# A minibinder for a carboxymuconolactone decarboxylase family protein

The target was a carboxymuconolactone decarboxylase family protein from uncultured Pseudoteredinibacter sp.

Target sequence: MEYFPIMLEEDFEQTYPEIHREVCEVLGMGFVPNIFRCLTNVSPELALASWGMVKNNLCGGELSRVSKEILFSYIAFKRNCQYCHVAHHAMALKFGHDDQDIIEIVNDIESVRNPVLKSVLQFADVCMAHDFNASVEMYEDLEDIGLEKEEIIELIGMVSCSLYMVNLADSLSVDIDKRFTDYTENAA

Starting binder sequence: MTREELRERLDYRVWFYYFFQPEGNYSTPEELVEYIVRKMKERGEEPTEEEIEIIREIVEENADYLI

Predicted structure:
């Protein structure tokens, strides 16, 4: 028995039908992933706050969903979070990115052909550095590649959201959803 | 500004607007060029005919990836 068990999806839907529908439709995968059903079982307030982070940062805003899924998957890989890496790799594929591109990004950021994507992933590396300290030059560099202030804050929010979710998934030892694993194994 | 400097700037614009694509694939280079030009206009960056030609060159050179 898991220390933090995952609520069965039918029990989740029966208890929280409006949230179940919202997650299925807004996250866009047609089910409520294990991490939210795990959190709900022990702290509905934390689950709702965590969904709010994902809903507003990943599923909304001006930056494309596929670009934020790639960013999330990258951060998860760099932090060795298997749960988030598999989940967001699957969602990147669903929202329109090639499996080989995602693999190449993870293996060799320096060879990434899209220079804006490369810069965004490098920004994530900077944010994850042990001695990270923001600077005006950092914001100027992002503006030079085409981001406006509103998009820069969205990017910062997405990095923060990714790190938050990675830490939760790892700390909870949440099992990877088979529906994500099946998606990545069958993509090609 | 030299043509080469302008091309470098527009290269970032092409890849930036491509990065904002939610569904990924365009069927033709011309469809992507039209999208990029529309996005630039929405942001007040009125591209000249020379700039549009440079954008087209960049898209066509990278069509194996972008399309």

All structures and binding changes described here were predicted by computation rather than measured.

## Phe20Met and Gln21His

Binding was evaluated for Phe20Met and Gln21His, which together were predicted to help. At the end of binder helix 1, Phe20 had touched target Leu63. The more flexible methionine also reached target Val116 and Val120, while its backbone hydrogen-bonded to that of Ser64. In the adjoining loop, Gln21 had only grazed target Ser64, whereas histidine hydrogen-bonded to Glu151 and the Glu62 backbone. This variant became the running best.

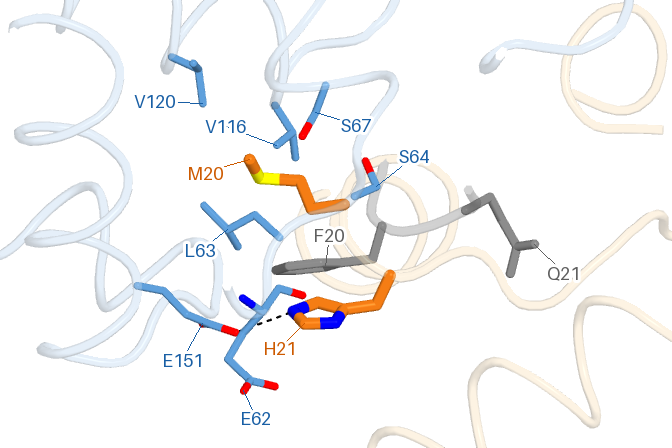
Phe20Met and Gln21His near target Glu62, Leu63, Val116 and Glu151, with old side chains gray, new ones orange and target residues blue. In every panel, a dashed line is a polar contact in that particular model; the text goes by what most predictions agree on, which may be fewer bonds.

## Tyr12Ala and Tyr65Trp

Our model estimated that Tyr12Ala with Tyr65Trp greatly diminished binding. Binder Tyr12, in helix 1, had covered target Pro115 and Ile145; Tyr65, in helix 3, had lain against target Arg113 and hydrogen-bonded to Asp101. The variant could not be placed reliably and was dropped. Losing either the first tyrosine's ring or the second's hydroxyl may have mattered.

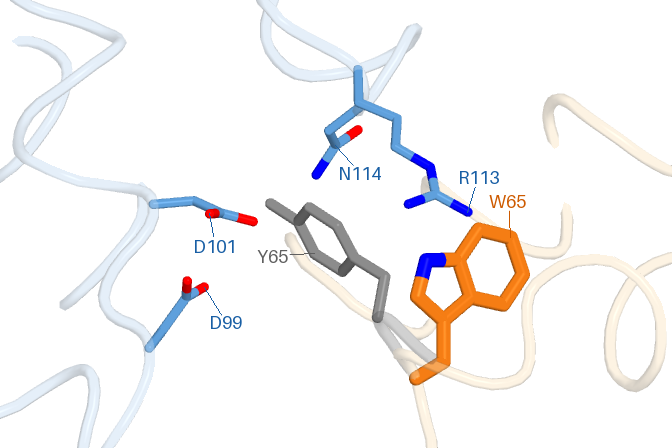
Tyr65Trp laid onto the earlier pose, near target Asp101 and Arg113.

## Asp11Asn and Asn25Lys

The prediction was that Asp11Asn with Asn25Lys strengthened binding, and both entered the running best. The contacts explained little: binder position 11, in helix 1, still only brushed target Pro115, and loop position 25 had no stable partner, although Met20 gained contact with target Ser67. A less negative binder may have suited this acidic target.

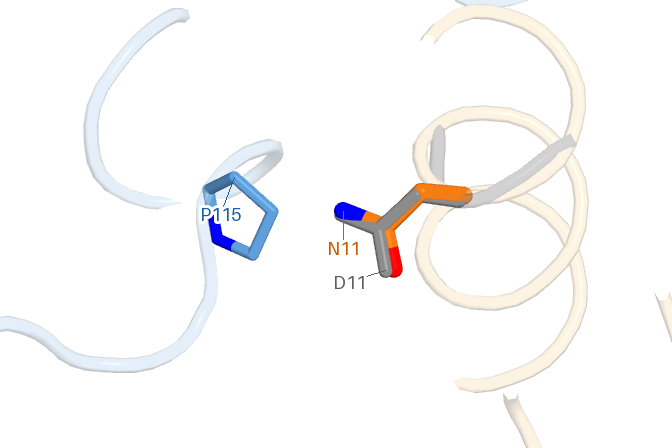
Asp11Asn beside target Pro115.

## Tyr12Leu and Arg43Gln

Tyr12Leu with Arg43Gln sharply lowered predicted affinity, and neither was kept. Leucine preserved the contacts with target Pro115 and Ile145. In binder helix 2, however, Arg43 had formed salt bridges with target Glu148 and Glu151 and a hydrogen bond to the Gly146 backbone; the shorter, neutral glutamine scarcely reached Glu148. Binder Arg13 also lost its hydrogen bonds to the target backbone. These polar losses plausibly contributed.

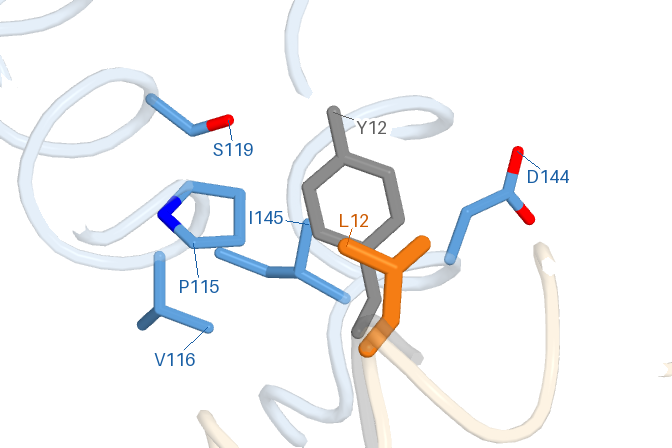
Tyr12Leu near target Pro115 and Ile145.

## Phe16Thr and Met20Asn

Phe16Thr and Met20Asn, evaluated together, severely hurt modelled binding and were discarded. From helix 1, Phe16 had rested on target Ile145, Gly146 and Leu147, and Met20 on target Leu63, Ser67, Val116 and Val120. No dependable bound structure emerged, but smaller polar side chains probably matched this largely nonpolar surface poorly.

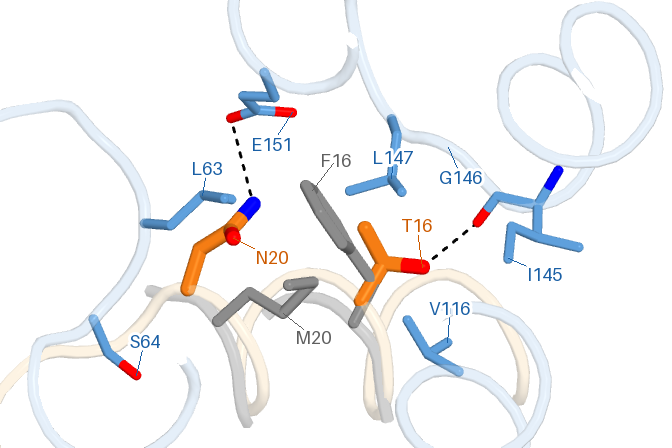
Phe16Thr and Met20Asn among target Leu63, Val116, Ile145 and Leu147.

## Arg13Leu and Met20Trp

By the model's estimate, Arg13Leu with Met20Trp greatly diminished binding, so the running best stood. Binder Arg13, in helix 1, had donated hydrogen bonds to the backbone of target Asp144 and Ile145, which a leucine side chain cannot do. Tryptophan may also have crowded the methionine's site, though the variant's placement was too uncertain to tell.

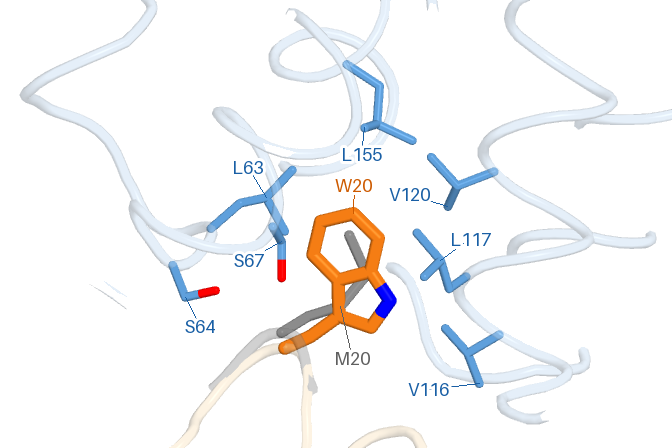
Met20Trp among target Leu63, Ser67, Val116 and Val120.

## Phe16Trp and Phe19Leu

Phe16Trp with Phe19Leu was expected to weaken binding substantially and was set aside. Tryptophan gained target Leu63, Val116 and Glu151 but left Ile145. One helical turn along, Phe19 had contacted target Ser67, Ile70 and Leu117; leucine exchanged Ile70 for Val116. Binder Trp15 shifted its contacts and Arg13 lost its hydrogen bonds, suggesting that the new packing unsettled neighboring interactions.

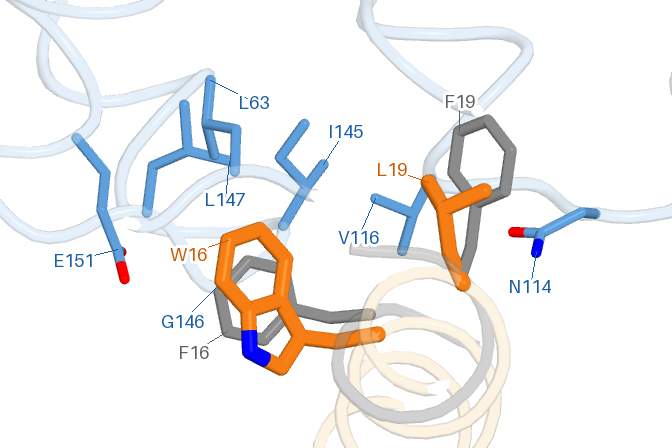
Phe16Trp and Phe19Leu near target Leu63, Val116, Ile145 and Leu147.

## Tyr18Trp and Lys41Ala

On evaluation, Tyr18Trp with Lys41Ala helped predicted binding, and both joined the running best. In helix 1, Tyr18 had skimmed target Asp99, and tryptophan touched target Asn114 just as lightly. Binder position 41, in helix 2, had no lasting contact before or after. The contacts did not account for the gain.

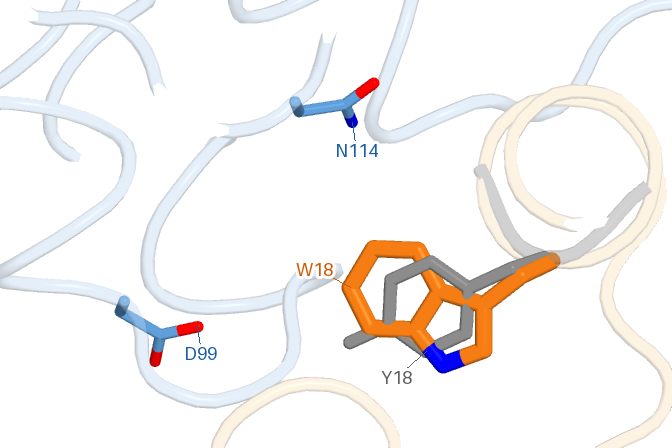
Tyr18Trp near target Asp99 and Asn114.

## Arg13Trp and Arg43Trp

Our model estimated that Arg13Trp with Arg43Trp diminished binding severely, and neither was retained. The arginines had hydrogen-bonded to the target backbone from Asp144 to Gly146, with Arg43 also pairing with target Glu148 and Glu151. No trustworthy arrangement was found for the variant, whose bulky, uncharged rings presumably could not replace those interactions.

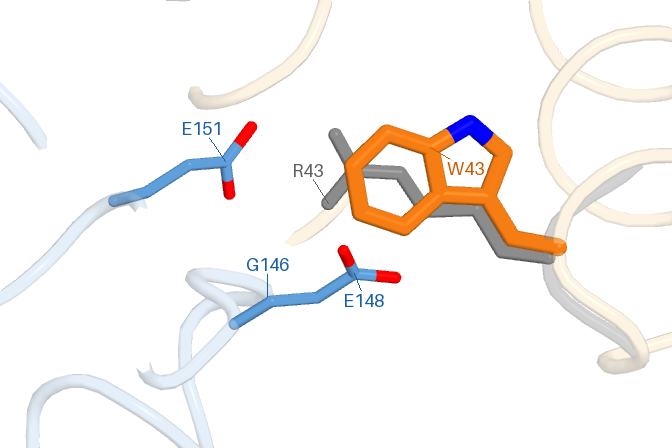
Arg43Trp laid onto the earlier pose, near target Gly146, Glu148 and Glu151.

## Tyr12Leu and Trp15Val

Tyr12Leu with Trp15Val lowered computed affinity and was not adopted. Leucine again kept the tyrosine's partners. Trp15, in helix 1, had spanned target Asn114, Pro115 and Val116, whereas valine reached only Val116. Binder Asn62 and Asp64 also lost their hydrogen bond and salt bridge, respectively, to target Arg113. Extra packing by binder Phe16 and Phe19 apparently did not compensate.

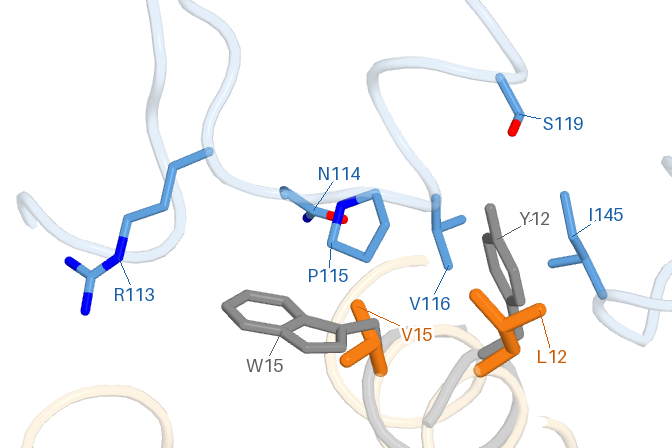
Tyr12Leu and Trp15Val near target Asn114, Pro115, Val116 and Ile145.

## Phe19Met and Pro22Phe

Binding was computed for Phe19Met with Pro22Phe, which hurt it, leaving the running best unchanged. Methionine kept the backbone hydrogen bond to target Ser64 and contact with Leu117, but lost Ser67 and Ile70. In the binder loop, Pro22 had rested on target Ser64; phenylalanine instead met Val66, Gly96 and His97. Either substitution could have been responsible.

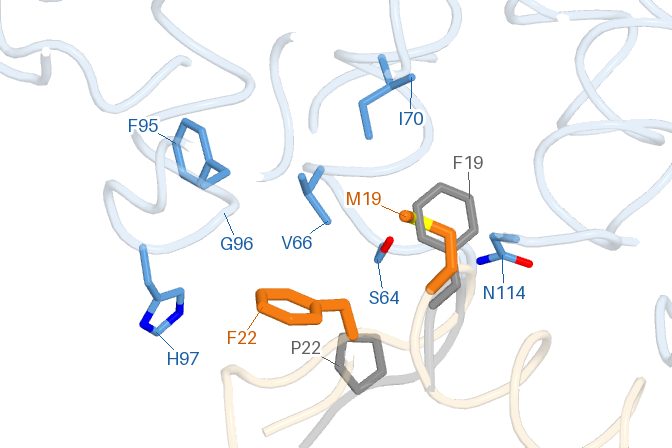
Phe19Met and Pro22Phe near target Ser64, Val66, Ile70 and His97.

## Phe19Val and Gly24Ser

The prediction for Phe19Val with Gly24Ser was much weaker binding, and both were dropped. Valine held the backbone hydrogen bond to target Ser64 but packed only against Val116, probably being too short to reach the ring's partners. Binder position 24 made no steady contact either way, although replacing glycine could have strained its loop.

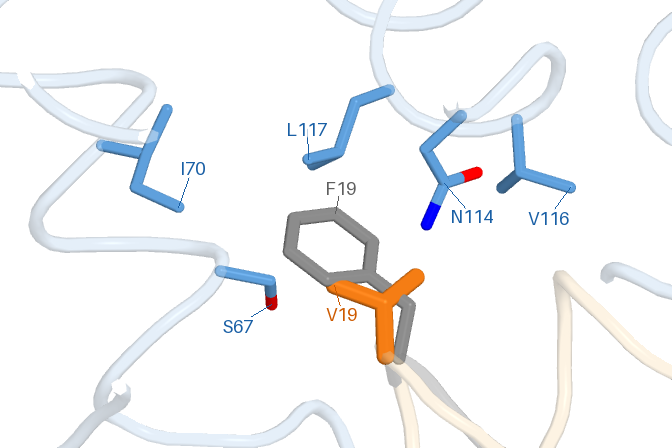
Phe19Val among target Ser67, Ile70, Val116 and Leu117.

## Lys25Leu and Asn62Met

Lys25Leu with Asn62Met lowered the binder's modelled affinity and was not carried forward. Lys25 by now lay against target His97; leucine kept that contact, added a backbone hydrogen bond to it and reached Val66. In helix 3, methionine gave up the Asn62 hydrogen bond to target Arg113, and binder His21 lost its hold on target Glu62. These losses may have outweighed the new loop contacts.

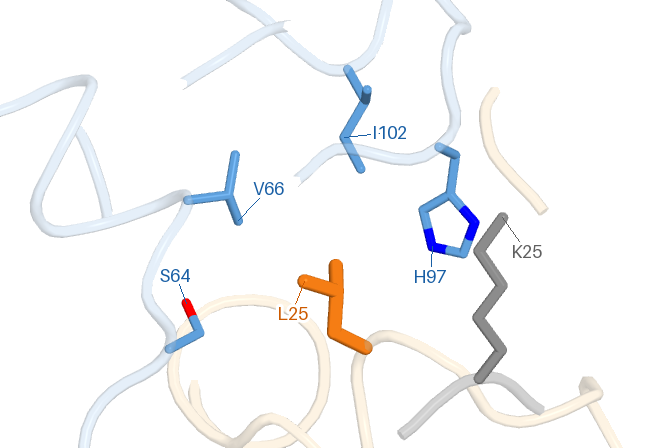
Lys25Leu near target Val66 and His97, with the old binder laid onto the new pose.

## Arg7Lys and Phe19Glu

Evaluated together, Arg7Lys and Phe19Glu hurt predicted binding, and the running best stood. Binder position 7, in helix 1, had no stable partner in either form. Glutamate hydrogen-bonded to target Ser67 and Asn114 but lost Ile70. Placing a charge against target Val116 and Leu117 likely cost more in desolvation than those bonds returned.

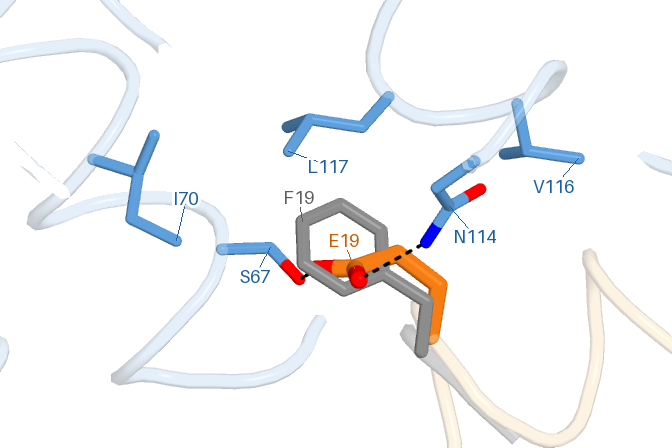
Phe19Glu among target Ser67, Ile70, Asn114 and Leu117.

## Arg13Phe and Pro22Leu

The model estimated that Arg13Phe with Pro22Leu diminished binding, so neither was kept. Phenylalanine lay against target Ile145 and Gly146 without arginine's hydrogen bonds, while position 22 moved from target Ser64 to His97. Binder His21 also lost its bond to the target Glu62 backbone. Added nonpolar contact seemed a poor exchange for these polar links.

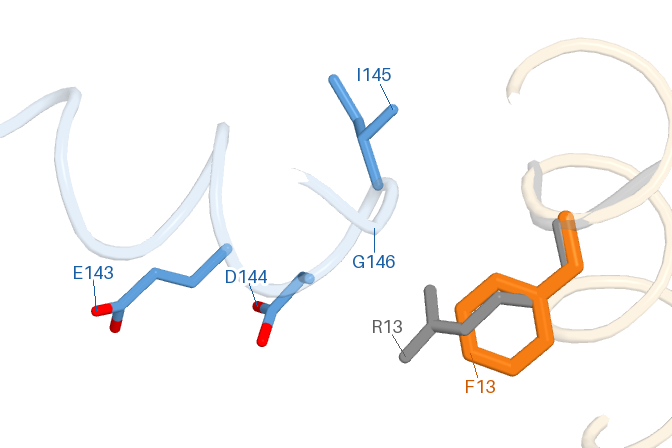
Arg13Phe near target Asp144, Ile145 and Gly146.

## The resulting design and the target's preferences

The best design overall carried Asp11Asn, Tyr18Trp, Phe20Met, Gln21His, Asn25Lys and Lys41Ala. It was predicted to bind far better than the start, with a confidently modelled interface.

Final binder sequence: MTREELRERLNYRVWFYWFMHPEGKYSTPEELVEYIVRKMAERGEEPTEEEIEIIREIVEENADYLI

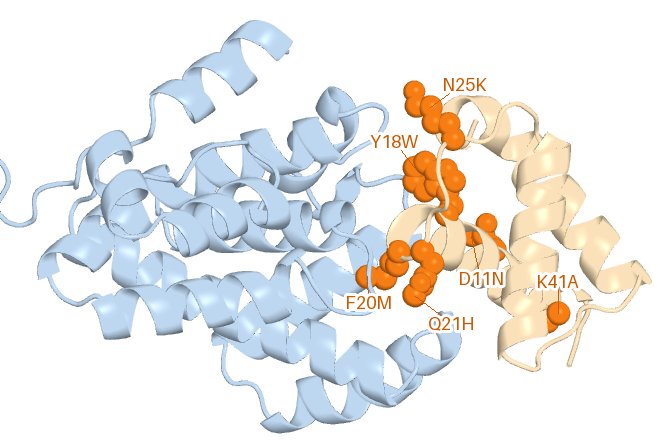
The final complex, with the target pale blue, the binder pale orange and side chains that differ from the start as orange spheres.

Because substitutions came in pairs, preferences at single positions remained inferences. The predictions favored a hydrophobic face on binder helix 1: aromatic Tyr12 and Trp15 over target Pro115, Phe16 against target Ile145 and Leu147, Phe19 reaching target Ile70 and Leu117, and flexible Met20 among target Leu63, Val116 and Val120.

Around that face, they favored polar partners: Arg13 for the backbone of target Asp144 and Ile145, Arg43 for target Glu148 and Glu151, His21 for target Glu62 and Glu151, and Asn62 and Asp64 for target Arg113. They disfavored variants that put small, polar or charged side chains in the hydrophobic face, enlarged binder position 16 or 20 to tryptophan, replaced Pro22 with a larger hydrophobic residue, or gave up either interface arginine, even when new contacts appeared.